The target is the epsilon subunit of DNA-directed RNA polymerase.

Target sequence: MIYKVFYQETKDSSPRREQTKTLYLDIDAQTELDGRIQARQLVEEKIAYNIELIELLSDKHLEYEKETGAFQLTEF

Starting minibinder, 78 residues: GNYYGVTYPVELRKEVEVHNGKKHVLYDIFAIVRTPDGKVATFETKIEVVNEDYSEEDIQIIAEWLVEDEIPFILDQQ

A model of the two together, with the target as the first chain:
């Protein structure tokens, strides 16, 4: 399952479009919930970013991102 | 120009789930996107909001940015 994680590199109490960044994680889990928990834990363990939100990508959305060249899995 | 008409505000439905004693704040995001030539597309996704400092207004703003960034994908599904 592919999760899109939205985050800020500097802590802010409000969202700012120019500060919001994304990363993509491939998580092998039994359920969407378990995968989301693992994705959050992985980001929190590896980096000191401010995590804003997490989205599970549908297969169609993932295909679109790959076709447009915007998709790149994140390596820590 | 080709301005894509998103129906604002995008619709949010809040859910709170508790798992292993931890609270998860979720939102379903629903958007309707109209083009000048009369085509209509719908988009739905679900997010977990991790940052506890964000108000509902903040979440609305991010959700609308998310939908705006996805407009090309939404219309490609036509």
């Amino acid at each position: 399952m592919i999760y899109k994680v939205f985050y800020q590199e500097t802590k802010d109490s409000s969202p700012r479009r120019e500060q919001t960044k994304t990363l993509y994680l491939d998580i092998d889990a039994q359920t969407e919930l378990d995968g989301r928990i693992q994705a959050r834990q992985l980001v929190e363990e590896k980096i000191a970013y401010n995590i804003e939100l997490i989205e599970l990508l549908s297969d169609k959305h993932l295909e679109y991102e790959k076709e447009t060249g915007a998709f790149q899995l994140t390596e820590f | 120009g080709n301005y894509y008409g998103v129906t604002y505000p995008v619709e949010l439905r809040k859910e709170v789930e508790v798992h292993n004693g931890k609270k998860h704040v979720l939102y379903d995001i629903f958007a309707i996107v109209r083009t000048p030539d009369g085509k209509v597309a719908t988009f739905e996704t679900k997010i977990e909001v991790v940052n506890e400092d964000y108000s509902e207004e903040d979440i609305q703003i991010i959700a609308e940015w998310l939908v705006e960034d996805e407009i090309p994908f939404i219309l490609d599904q036509q």

The site centers on the target strand from N50 to L56, which pairs with the binder's fifth strand and the loop after it. One flank is a target helix bearing R36 and R40. On the other, the binder's helix lies across target P15, R17, F6, H61 and Y64. All structures and binding changes here are computed predictions, not observations. Each round alters the parent, the best binder so far.

## Round 1: K22->R

After K22->R, the binder is predicted to bind tighter. The lysine has no stable contact, whereas the arginine approaches target R40. That pairing of like charges does not explain the gain. R22 is carried forward.

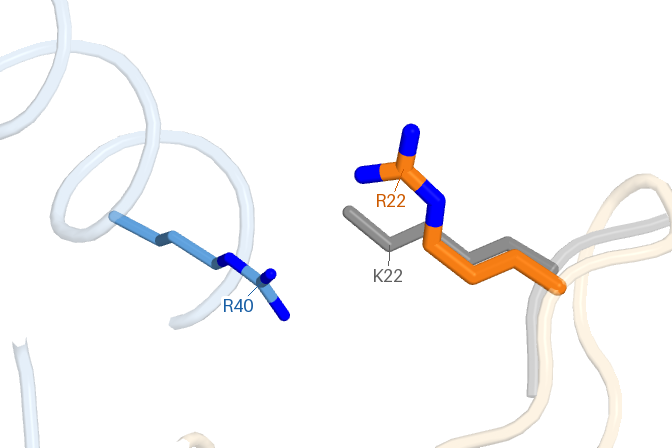
K22->R beside target R40, with the old side chain gray, the new one orange and target residues blue. Dashes in these pictures mark polar contacts in a single prediction; only those that persist from model to model count as bonds in the text.

## Round 2: K46->E

Applied to the parent, K46->E disfavors modelled binding. The lysine, on the fifth strand, only grazes the target. The glutamate sits near target E32, and binder E70 nears target E55, so repulsion is a plausible cause.

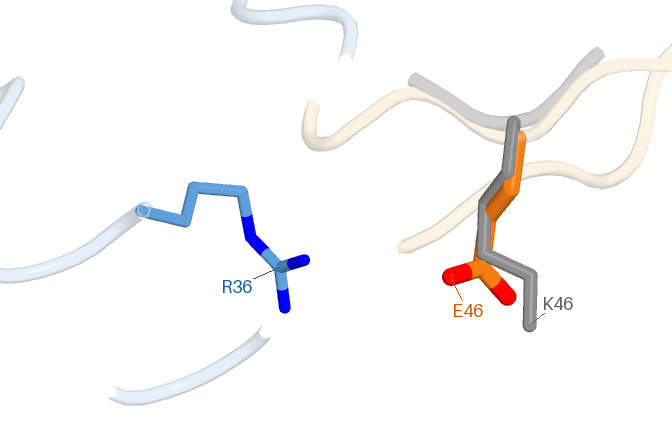
K46->E with target R36.

## Round 3: D53->S/F73->E

With D53->S/F73->E, predicted binding is essentially unchanged. The serine loosens a loop contact with target S13. On the helix, E73 gives up target K60 and nears E65, but hydrogen-bonds to H61 and still meets Y64. Gains and losses may cancel, and the parent stays.

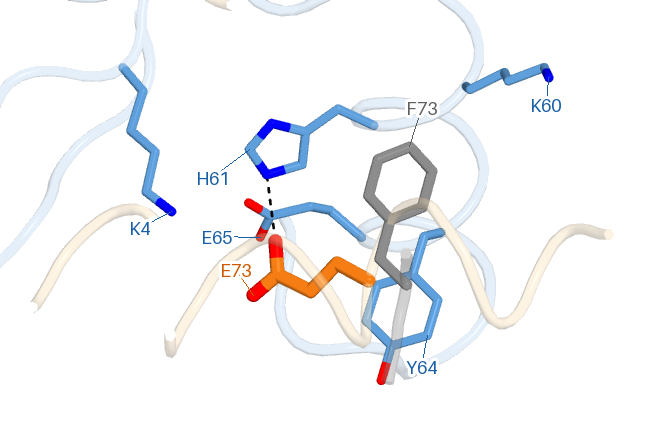
F73->E among target K60, H61, Y64 and E65.

## Round 4: N51->Y

After N51->Y, the binder is expected to bind as before. This loop position keeps its backbone hydrogen bond to target E52, and the ring reaches target D12 and S13. Contacts lost by binder Y54 and I62 may offset that reach.

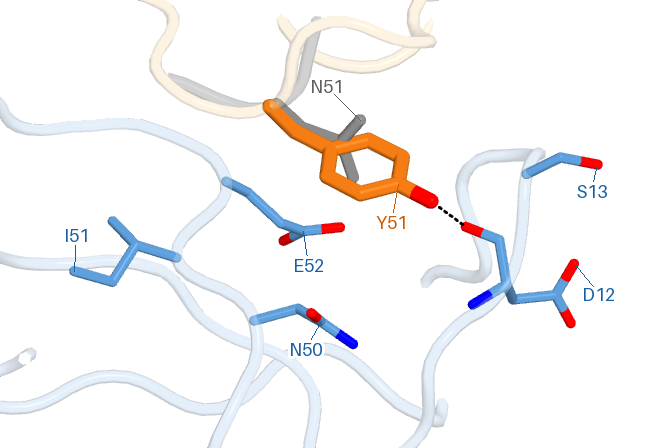
N51->Y near target D12, S13 and E52.

## Round 5: E70->T

E70->T is binding-neutral in the model. The glutamate forms a salt bridge with target K4 and a hydrogen bond with H61, while threonine only brushes H61. Relief of repulsion from target E65 may compensate for those bonds.

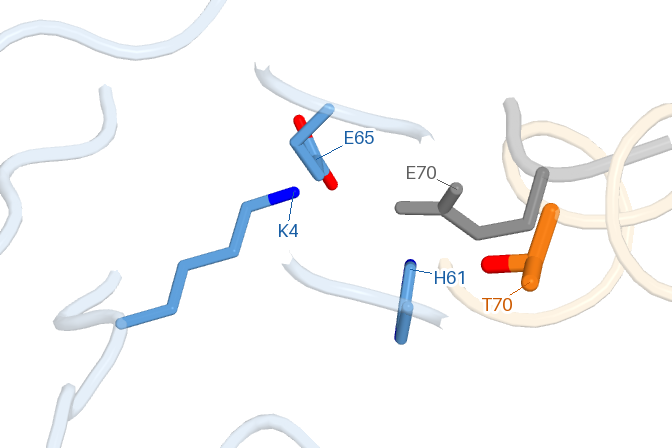
E70->T with target K4, H61 and E65.

## Round 6: W65->D

With W65->D, predicted binding deteriorates. The tryptophan extends from the helix over target P15, R16 and R17, but aspartate reaches only R17. Binder Y54 also slips off target S14 and P15. An opposite charge apparently cannot replace a broad ring here.

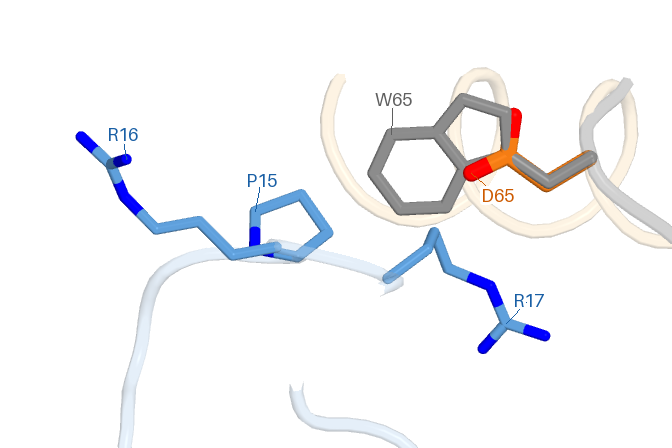
W65->D against target P15, R16 and R17.

## Round 7: E48->R

After E48->R, the binder is predicted to bind far more loosely. The backbone bond to target I54 survives, but the salt bridge to target R36 goes, and the new arginine faces R40. Charge reversal beside this basic patch probably accounts for the loss.

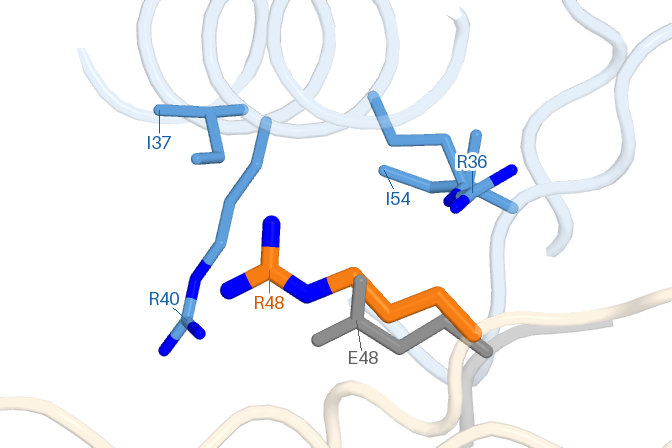
E48->R with target R36, R40 and I54.

## Round 8: L66->W/E70->L

Applied to the parent, L66->W/E70->L is about neutral for computed binding. Binder W66 keeps target F6 and adds E55 and H61. Binder L70 trades its polar bonds for nonpolar contact with target H61 and Y64. This stretch of helix seems to accept either chemistry.

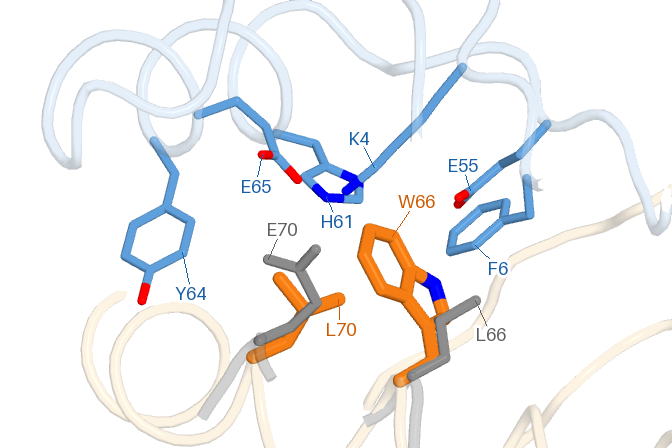
L66->W/E70->L among target K4, F6, E55, H61 and Y64.

## Round 9: D53->N

With D53->N, predicted binding improves. The neutral amide actually touches target S13 less than the aspartate does. The benefit may be indirect, since binder R22 gains a salt bridge to target E44 and binder Y54 a hydrogen bond to target N50. Both also appear in neutral rounds 3 and 8, however, so they are an incomplete explanation. N53 joins the parent.

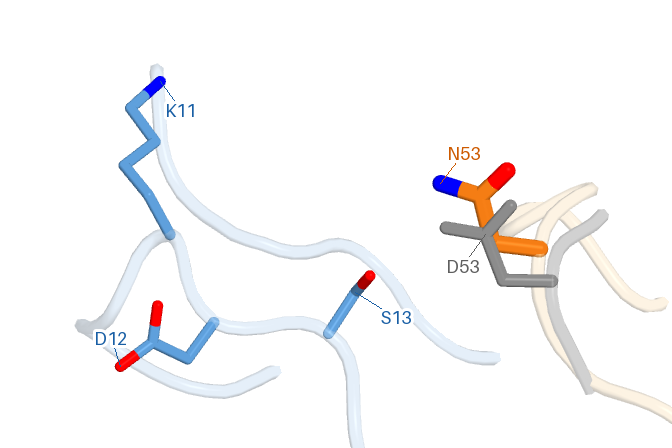
D53->N beside target K11, D12 and S13.

## Round 10: E48->W/L66->N

After E48->W/L66->N, the binder is expected to bind more loosely. Tryptophan lies against target R36 and R40 but cannot form the parent's salt bridges to them. Asparagine largely withdraws from target F6. Either loss could be responsible.

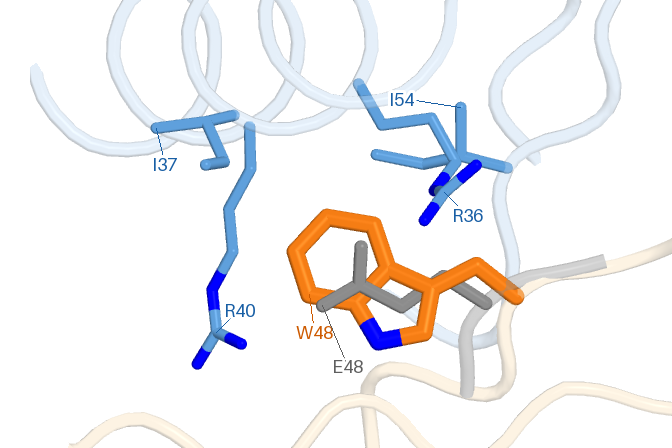
E48->W with target R36, R40 and I54.

## Round 11: K23->R

K23->R leaves modelled binding about the same. Both side chains, on the fourth strand, are positive and only skim target R40, so the interface sees little difference. The parent keeps its lysine.

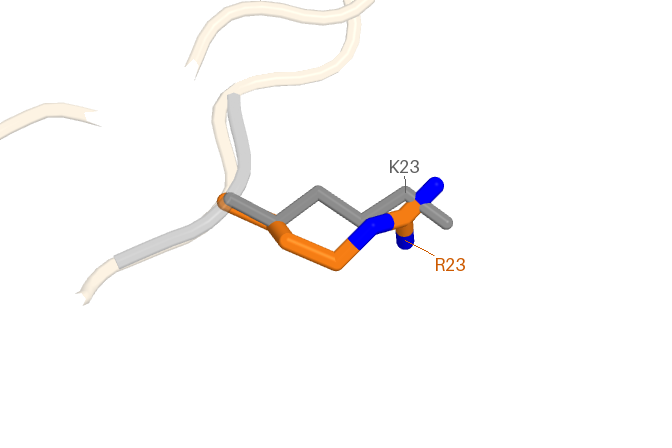
K23->R, with no target residue near enough to draw.

## Round 12: I32->T/K46->E

With I32->T/K46->E, predicted binding improves, and both substitutions are carried forward. Binder position 32 has no lasting target contact either way, and position 46 remains marginal, but binder V49 now rests on target L53. Unlike in round 2, the new glutamate avoids target E32. The threonine may shift how the sheet sits, though it is never tested alone and the parent has also changed since that round.

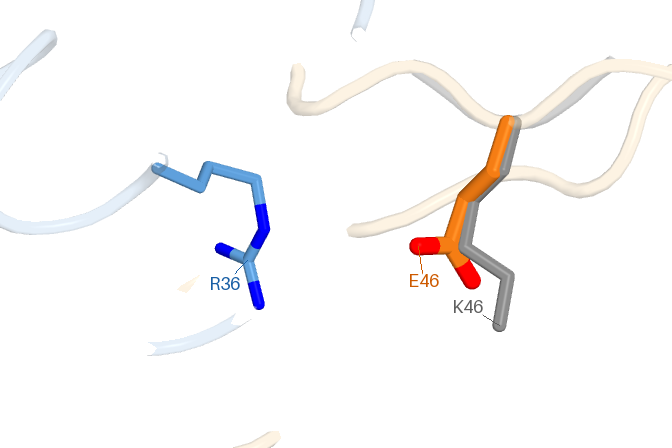
K46->E with target R36.

## Round 13: L26->Y/V49->H

After L26->Y/V49->H, the binder is predicted to bind far more loosely. The tyrosine retains target R36 and adds L33, while the histidine loses valine's hydrophobic contact with target L53. A salt bridge from binder E17 to target R36 also disappears. Larger side chains may fit poorly here, but their effects cannot be separated.

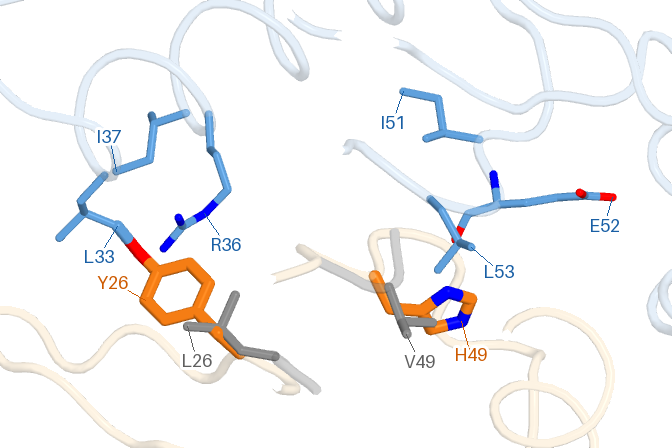
L26->Y/V49->H with target L33, R36, E52 and L53.

## Round 14: L26->Q/Y54->G

Applied to the parent, L26->Q/Y54->G strongly disfavors computed binding. Glutamine stays against target R36 and adds a hydrogen bond. Glycine removes a ring that covers target S14 and P15, along with hydrogen bonds to target N50 and E52. The missing tyrosine is the likelier cause, although it is not isolated.

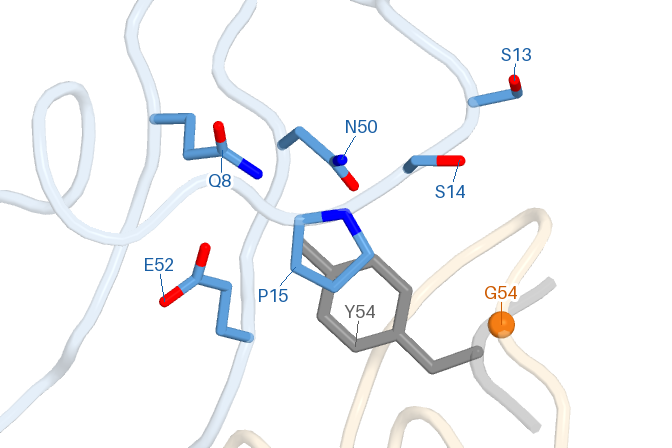
Y54->G among target S14, P15, N50 and E52.

## Round 15: E48->F

With E48->F, predicted binding deteriorates sharply. The ring contacts target Y3, R36 and I54 but forfeits the salt bridges to R36 and R40. Binder V50 and N51 also lose backbone bonds to the target strand. Added nonpolar surface seems a poor exchange for charge pairing.

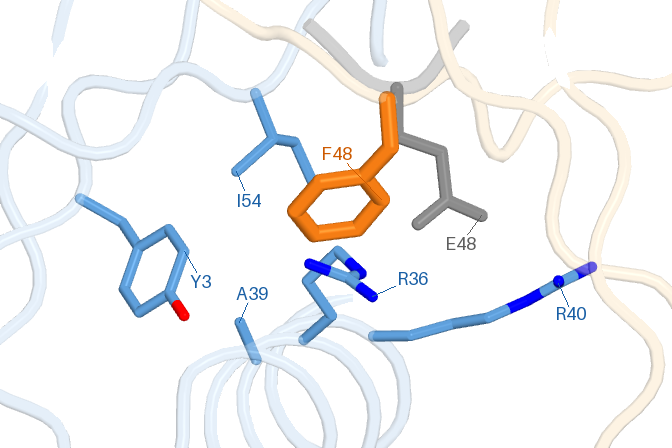
E48->F with target Y3, R36, R40 and I54.

## Round 16: L26->Y/V49->W

After L26->Y/V49->W, much weaker binding is expected. Despite their size, the tyrosine scarcely reaches target R36, and the tryptophan leaves target L53 for a glancing contact with R40. Binder E17 and E48 both lose salt bridges to target R36, suggesting that the bulk disturbs the surrounding fit.

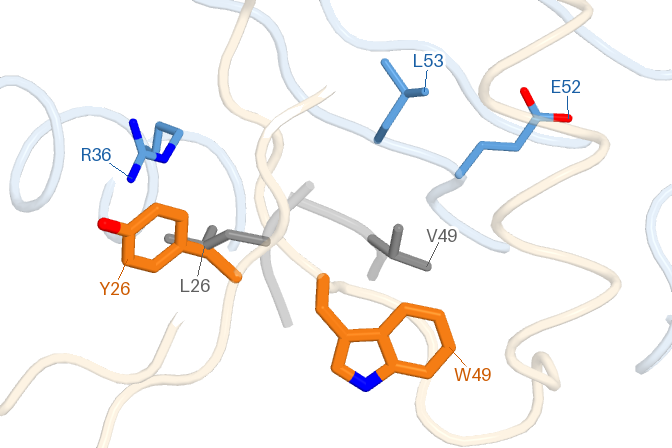
L26->Y/V49->W near target R36, E52 and L53.

## Round 17: V49->D

V49->D strongly disfavors modelled binding. Aspartate loses the contact with target L53, and binder I47 comes away from target E55. Valine is hydrophobic and well suited to strands, and aspartate is neither. This single substitution suggests that position 49 could also explain much of rounds 13 and 16.

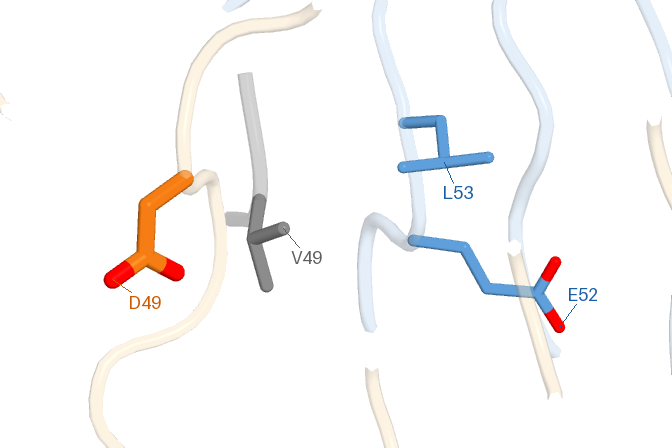
V49->D beside target E52 and L53.

## Round 18: E52->W

With E52->W in the binder's loop, predicted binding deteriorates. Neither side chain does more than graze target R40, but that arginine leaves binder V50 and engages binder K23 and H24. This rearrangement, or the loss of nearby negative charge, may be the cost.

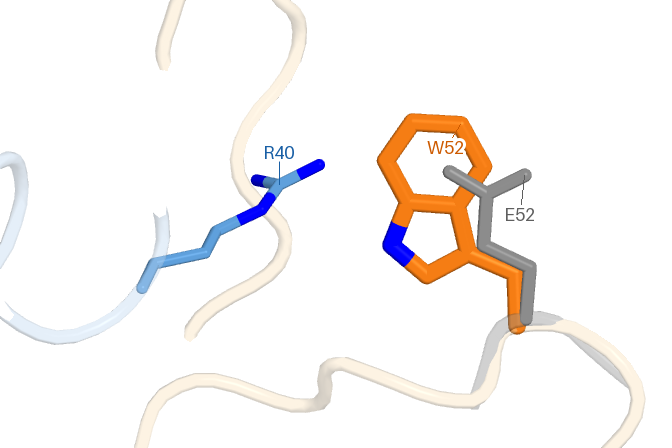
Binder E52->W beside target R40.

## The resulting design

The best design is the parent from round 12, carrying K22->R/I32->T/K46->E/D53->N. It is predicted to bind far better than the start, and its interface is modelled with confidence.

Final sequence: GNYYGVTYPVELRKEVEVHNGRKHVLYDIFATVRTPDGKVATFETEIEVVNENYSEEDIQIIAEWLVEDEIPFILDQQ

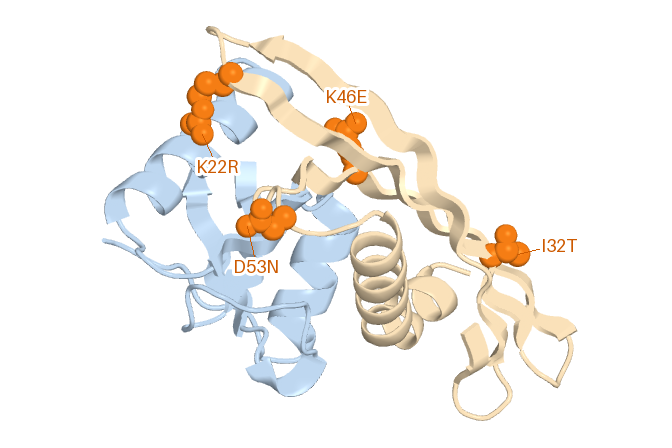
The final complex, with the target pale blue, the binder pale orange and side chains that differ from the start as orange spheres.

The predictions favor a binder that pairs its backbone with target I51, E52 and I54 and supports that pairing with matched side chains. Binder position 48 is best as glutamate, facing target R36 and R40, and position 49 as a compact hydrophobe such as valine, against target L53. Large aromatics suit the surface around target P15: tryptophan at binder position 65 and, on less direct evidence, tyrosine at 54.

Binder positions 23, 51, 70 and 73 appear to tolerate the substitutions tried, and the predicted gains come from polar substitutions at positions with little direct contact. The predictions argue against a positive or aromatic residue at binder position 48, bulk or charge at 49, tryptophan at 52, and removing the rings at 54 and 65.